The binder covers a patch of the cyanobacterial ribosomal silencing factor RsfS made up of the face of a beta sheet, neighbouring loops and a helical stretch rich in aromatic side chains.

Target sequence: MRLGESSLTIQQMQRVAAITDPSLKLAWTAAYAADDRKGVDICLLDVSGVSYLSDYFVIITGLSKTQVRAIYQGIEEAALEHCQRQPQHIEGQAECSWVLMDYGDVIVHVQLPKERQYYNLEAFWGHAQRIPFEPAVTL

Starting 90-residue minibinder: MSEEEFEALLRSMRGELEYFKEFMNIFPDRFTGRPREYFLYYVKLLIKKYLAKLSEEEDKERLKEFLKEIKEEFNQPIISEAIEEFLKEQ

The predicted pose of the binder on its target:
Amino acid sequence: MRLGESSLTIQQMQRVAAITDPSLKLAWTAAYAADDRKGVDICLLDVSGVSYLSDYFVIITGLSKTQVRAIYQGIEEAALEHCQRQPQHIEGQAECSWVLMDYGDVIVHVQLPKERQYYNLEAFWGHAQRIPFEPAVTL
Amino acid sequence: MSEEEFEALLRSMRGELEYFKEFMNIFPDRFTGRPREYFLYYVKLLIKKYLAKLSEEEDKERLKEFLKEIKEEFNQPIISEAIEEFLKEQ
Repeated sequence: MRLGESSLTIQQMQRVAAITDPSLKLAWTAAYAADDRKGVDICLLDVSGVSYLSDYFVIITGLSKTQVRAIYQGIEEAALEHCQRQPQHIEGQAECSWVLMDYGDVIVHVQLPKERQYYNLEAFWGHAQRIPFEPAVTL
Repeated sequence: MSEEEFEALLRSMRGELEYFKEFMNIFPDRFTGRPREYFLYYVKLLIKKYLAKLSEEEDKERLKEFLKEIKEEFNQPIISEAIEEFLKEQ
């Protein structure tokens, strides 16, 4: 259930509000925003133990360029509303075949299926710990 | 930063850059267009994160000189371009 113009459901808001680590909170907020926009194959990676590049990666597949745009814009909205965060840099928003959103401590990738399969960022980060994604239960 | 800590930081940066090099060299046909731009961005960002660990100006200059050595040694087009762009921005 979503209240008014909120970018997340009530259950999603409750779960992210319970997260005390700001970087992890942002990563889950992005994942939930993507799920709300019907993103598929949502993958969260904890890279903080293997790289100084970032703490978390969030990788999502959108099934069309229109859906990729809806997902990345939904992430922007949710991150601002619930985490008071804006991306430091966004790439690829003009084409929306593969959008990169750099928040510093979290890097988000939204990719069409072709881009997701061919470039396989999960394999690049195969030595990082995966965080299982579980959608919030809607009541 | 102590000399031992600084040398460990440089080894860590080199190791991460070498992982990027090895990955991109296995799949050289994949790193054109958008993926090339993103890995270029990644390499620059990684270097900036390592620079941010340093507070002494002498250490920052030593890191920049080490990057010039890495550029020549690795001879990898995306890493070379990222190092060149990073150094120009400094």

All structures and binding changes here come from computation, not experiment. Each design mutates the best binder so far, called the parent, and the contact partners named are always target residues.

K49Y replaces a lysine in the binder's second helix that lies against Y52 and L53 and hydrogen-bonds to the G104 backbone. The variant is modelled as a severely compromised binder. It cannot be placed reliably on the target; perhaps a rigid ring fits poorly where the flexible lysine reaches.

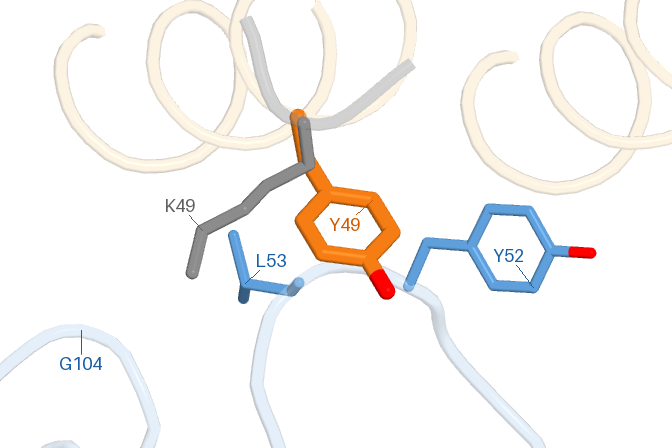
K49Y, with the old side chain gray, the new one orange and target residues Y52, L53 and G104 blue. Only one of the repeated predictions is pictured each time, with dashes for its possible hydrogen bonds; the description keeps to bonds found in a majority of the models.

Y19H+Y38I changes two tyrosines: Y19 touches F124 and H127, while Y38 contacts E91, W98 and L100. The predicted verdict is an improvement, making this the parent. H19 keeps a hydrogen bond to the F124 backbone, and I38 rests on W98 without the tyrosine's backbone hydrogen bonds. Those seem dispensable, though neither mutation can be credited alone.

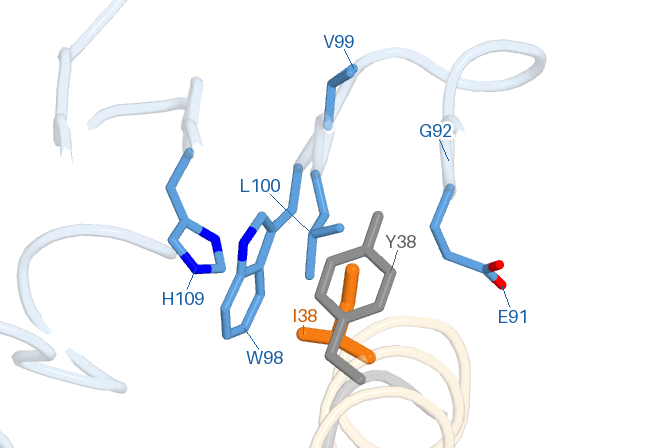
Y38I beside target residues E91, W98 and L100.

In E16D+F39A, the original glutamate hydrogen-bonds to S51 and the Y52 backbone, and the phenylalanine meets W98 and L121. The pair is expected to impair binding greatly. D16 only grazes its loop and A39 has no lasting contact, suggesting that both are too short.

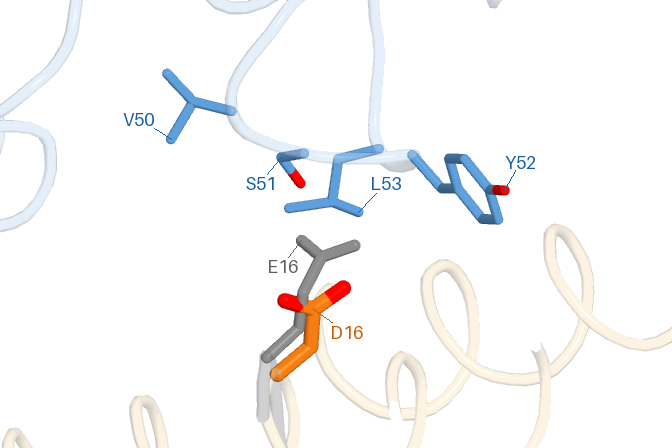
E16D beside target residues V50, S51 and Y52.

N75K alters a binder loop residue with no stable target contact. Versus the parent, it is predicted to be about as good. K75 also stays clear of the target, which probably explains the result, and it is not kept.

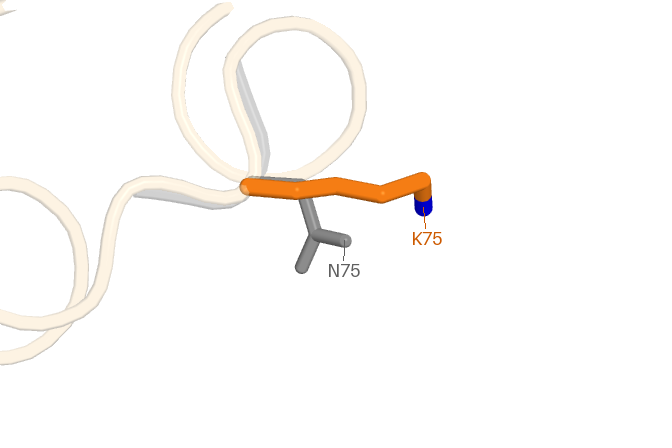
N75K, with no target residue near enough to draw.

E16M+P35M replaces the glutamate bonded to S51 and Y52, plus a proline resting on W98 and Y119. The computed outcome against the parent is a large loss. M35 keeps the proline's partners, while M16 moves to W125. Losing the loop hydrogen bonds is a plausible cause, though M35 may contribute.

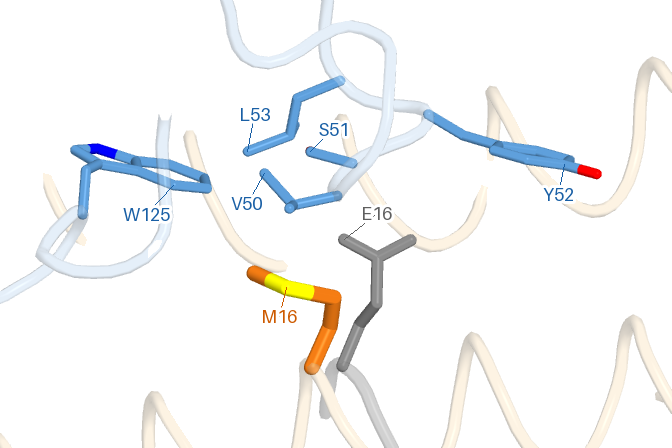
E16M with target residues S51, Y52 and W125.

R30G removes a binder loop arginine that hydrogen-bonds to the Y118 backbone and contacts Y119. The variant behaves as an improved binder in the prediction and becomes the parent. G30 hardly reaches Y119, but the binder's F27 now settles against Y118 and Y119. Glycine may let the loop rearrange to bring that ring in.

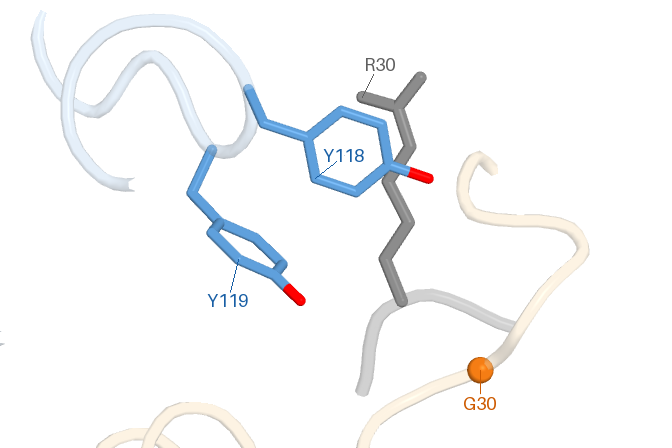
R30G near target residues Y118 and Y119.

I38R+Y50F changes the isoleucine now lying across E91, W98 and L100, and a tyrosine touching Y52. In sum, it is a predicted setback. F50 still meets Y52. R38 forms a salt bridge with E95 but leaves L100, and the binder's R34 loses its bridge to E91, so the neighbouring arginines may be competing.

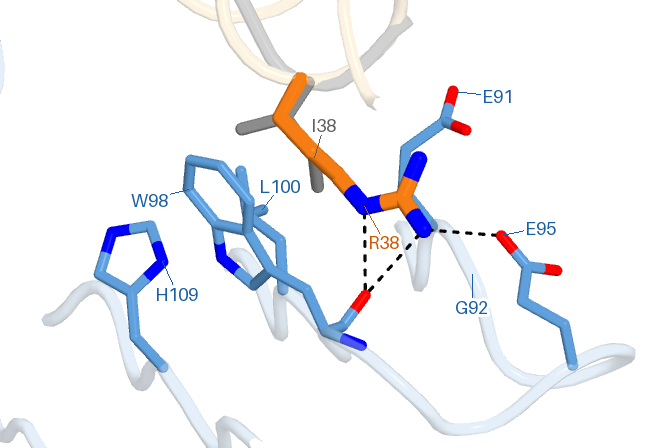
I38R among target residues E91, E95, W98 and L100.

P35N+L45N puts amides where proline contacts W98 and Y119 and leucine contacts L53. Modelling suggests that this impairs binding. N35 adds hydrogen bonds to E115 and Y119, and N45 to D102, but the binder's I38 and F39 lose L100 and L121, respectively. The new bonds may not repay the cost of burying polar groups and loosening the packing.

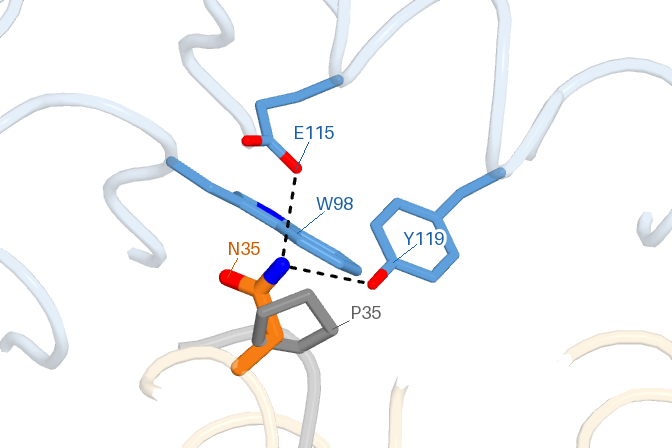
P35N with target residues W98, E115 and Y119.

P35I changes only that proline on W98 and Y119. Next to the parent, this is the weaker binder by prediction. I35 keeps both partners, yet nearby binder residues lose L100, I107 and L121. Proline's compact ring, near the start of the second helix, probably helps seat that helix.

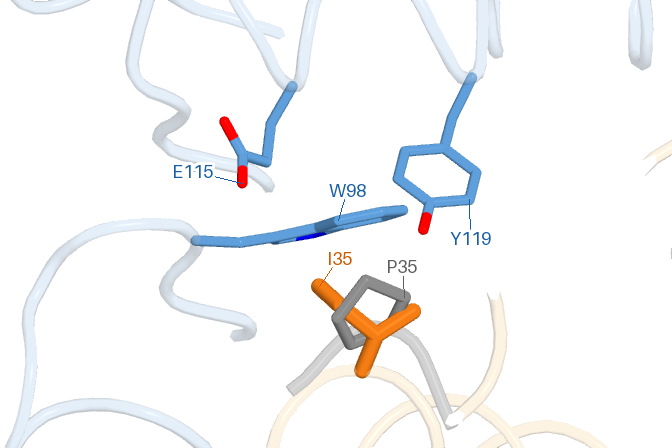
P35I with target residues W98, E115 and Y119.

R34L replaces an arginine that forms salt bridges with E91 and E95 and touches G92 and W98. The computed result is a wash, and the parent stays. L34 retains G92 and W98, implying that the bridges add little net benefit.

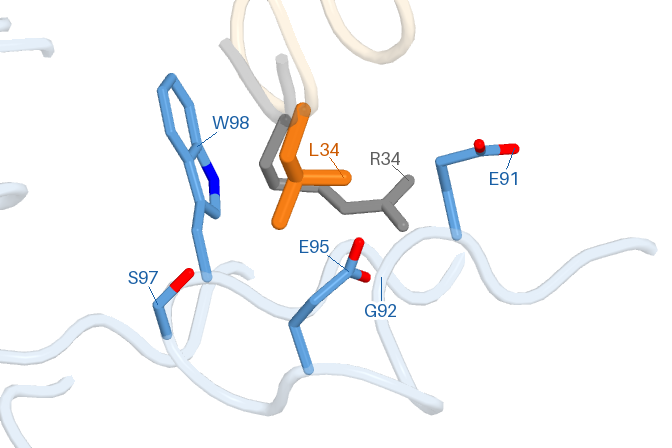
R34L near target residues E91, G92, E95 and W98.

F23L+L45P alters the binder's contacts with F124 and L53, respectively. The variant is predicted to be a badly compromised binder. L23 still reaches F124, but P45 scarcely meets L53. Proline within a helix breaks backbone hydrogen bonding, making it the likelier culprit.

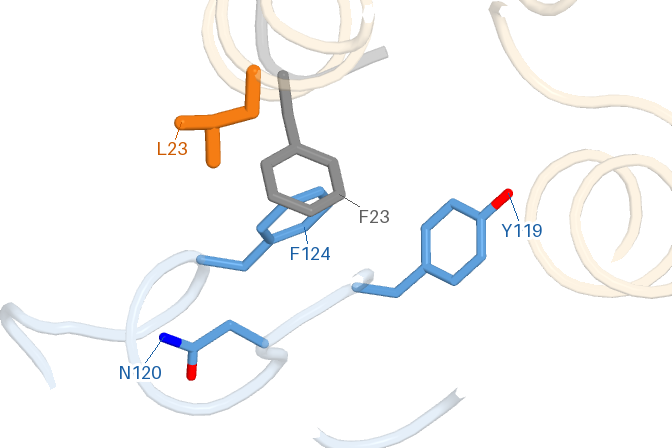
F23L beside target residues Y119, N120 and F124.

F31L+Y42E changes a loop phenylalanine on Y119 and a tyrosine spanning L53, F57, L100, I107 and H109. The modelled verdict is an improvement, and both mutations carry forward. L31 holds Y119, while E42 keeps L53, L100 and the hydrogen bond to H109. The binder's F20 gains W125 and its F39 trades L121 for F124, so the smaller residues may together let the helices settle differently.

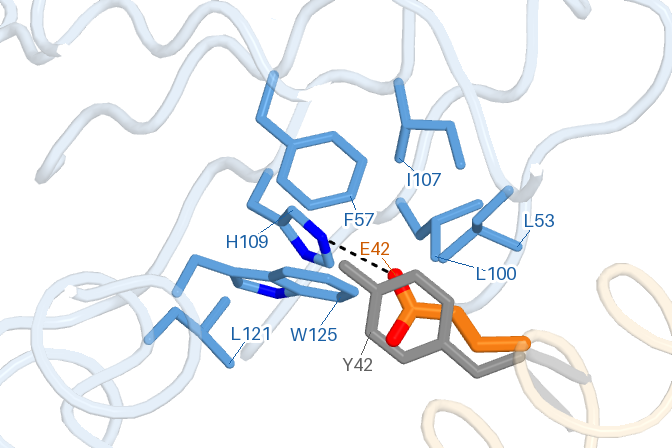
Y42E among target residues L53, F57, L100, I107 and H109.

Y41N+E42W replaces that glutamate along with a tyrosine that lies on H89 and L100 and hydrogen-bonds to D102. This is expected to weaken binding sharply. W42 contacts L53, L100, H109 and L121 but lacks the hydrogen bond, and N41 bonds only to E91. Added bulk apparently cannot make up for the interactions given up.

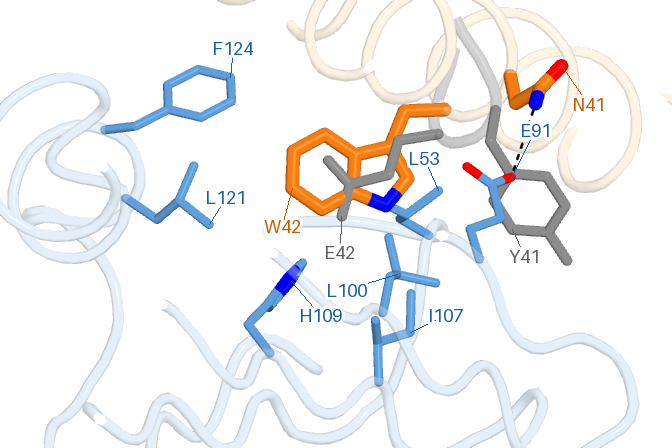
Y41N+E42W with target residues L53, E91, L100 and H109.

E16W+P35F puts aromatics in place of the glutamate at S51 and Y52 and the proline at W98 and Y119. Versus the parent, it is computed to be much the weaker binder. W16 bonds to the V50 backbone and reaches W125, while F35 adds S97 and E115. These contacts probably cannot replace the glutamate's hydrogen bonds and the proline's fit.

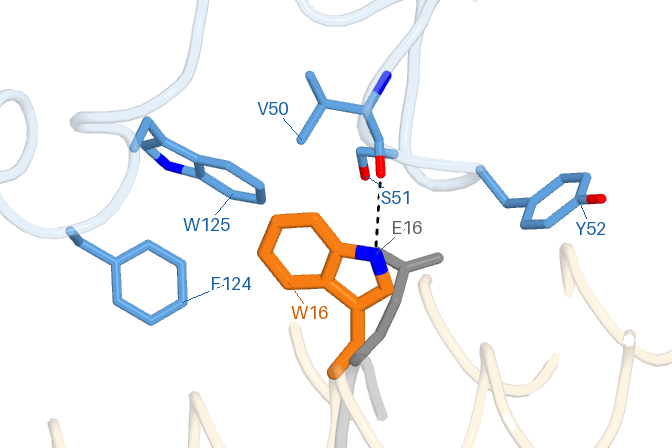
E16W near target residues V50, S51, Y52 and W125.

Y41N+Y50M removes one ring from H89, L100 and D102 and another from Y52. The predicted outcome relative to the parent is a heavy loss. No dependable binding arrangement emerges, so contacts cannot explain it, although Y41N is shared with an earlier poor performer.

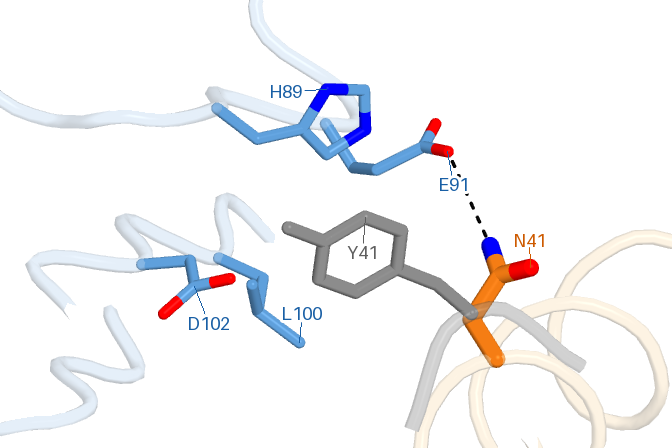
Y41N with target residues H89, E91, L100 and D102.

F39I+Y41K exchanges the phenylalanine on W98 and F124 and the same tyrosine over H89, L100 and D102. The variant models as a greatly compromised binder. Its placement is again uncertain, but losing aromatic cover over the sheet is a reasonable guess at the cause.

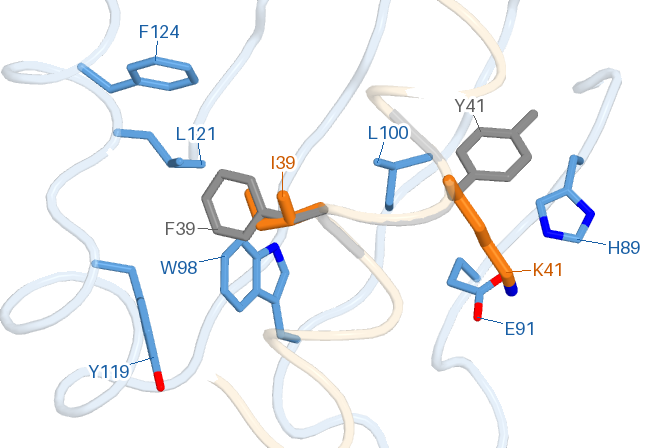
F39I+Y41K laid onto the parent's pose, with target residues H89, W98, L100 and F124.

F23Y+R34E adds a hydroxyl to the ring touching F124 and reverses the charge paired with E91 and E95. The prediction amounts to a neutral change, and neither is kept. Y23 bonds to the Y119 backbone and E34 to the G92 backbone, possibly offsetting repulsion from E91.

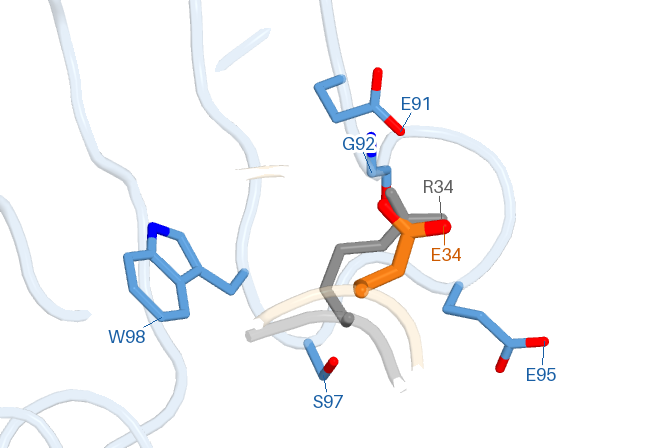
R34E near target residues E91, G92 and E95.

R34N puts a neutral amide in place of the arginine bridging to E91 and E95. It is expected to make essentially no difference to binding, so the parent stands. N34 bonds to the W98 backbone instead, again suggesting that positive charge is optional here.

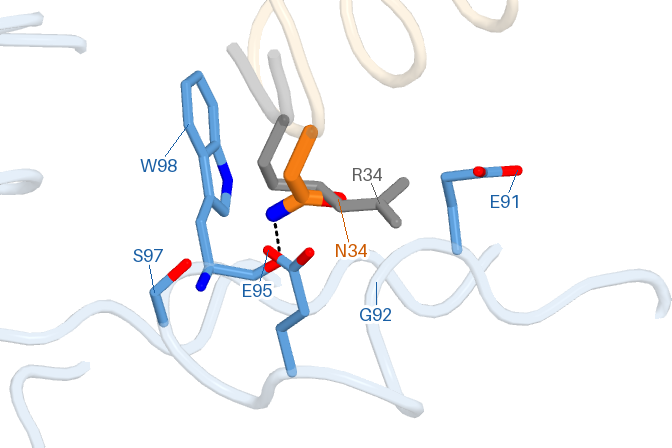
R34N near target residues E91, E95 and W98.

L51F+K53R changes a leucine with no persistent target contact and a lysine lying against Y52. Compared with the parent, it is predicted to bind about equally well and is not kept. F51 stays off the target and R53 still meets Y52, so the interface seems little altered.

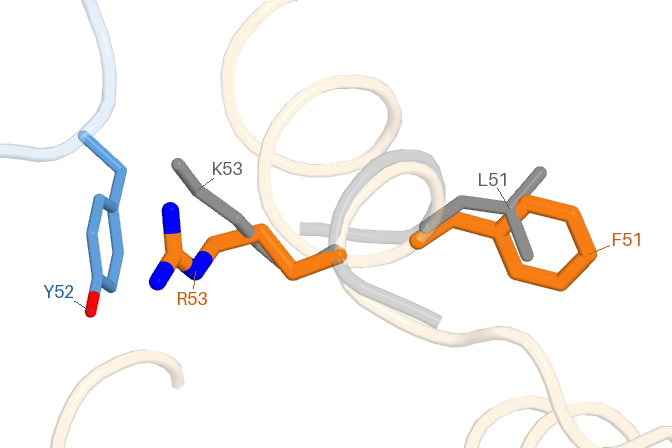
L51F+K53R with target residue Y52.

The best design overall carries Y19H+R30G+F31L+Y38I+Y42E. It has a confidently modelled interface and is predicted to bind far better than the start.

Its sequence: MSEEEFEALLRSMRGELEHFKEFMNIFPDGLTGRPREIFLYEVKLLIKKYLAKLSEEEDKERLKEFLKEIKEEFNQPIISEAIEEFLKEQ

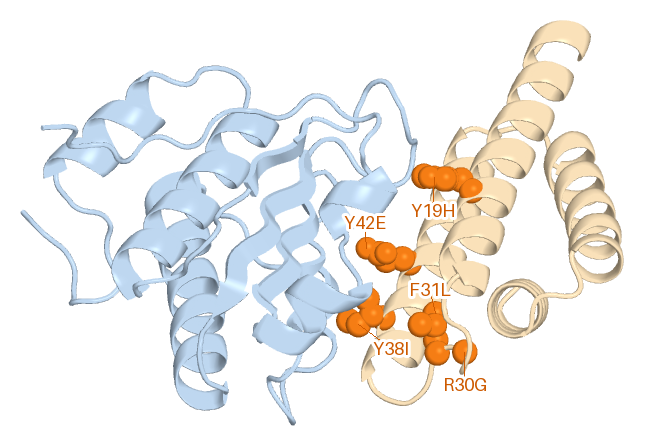
The final complex, with the target pale blue, the binder pale orange and side chains that differ from the start as orange spheres.

For this RsfS surface, the predictions favor a binder with hydrophobic packing and well-placed hydrogen bonds. On the binder, that means glutamate at 16 to reach the target's S51 and Y52, proline at 35 against W98 and Y119, and lysine at 49 along Y52, L53 and G104. Aromatics at binder positions 39 and 41 and leucine at 45 also appear to carry the interface, though the evidence for these, as for 16, comes from paired mutations.

Smaller residues are favored elsewhere on the binder: glycine at 30, histidine at 19 together with isoleucine at 38, and leucine at 31 together with a glutamate at 42 that keeps the bond to the target's H109. Binder position 34 tolerates varied chemistry, and the substitutions at 51, 53 and 75 matter little. The predictions argue against proline inside the second helix, tyrosine at 49, larger side chains at 35, and giving up the hydrogen bonds at 16 or 42 for extra bulk.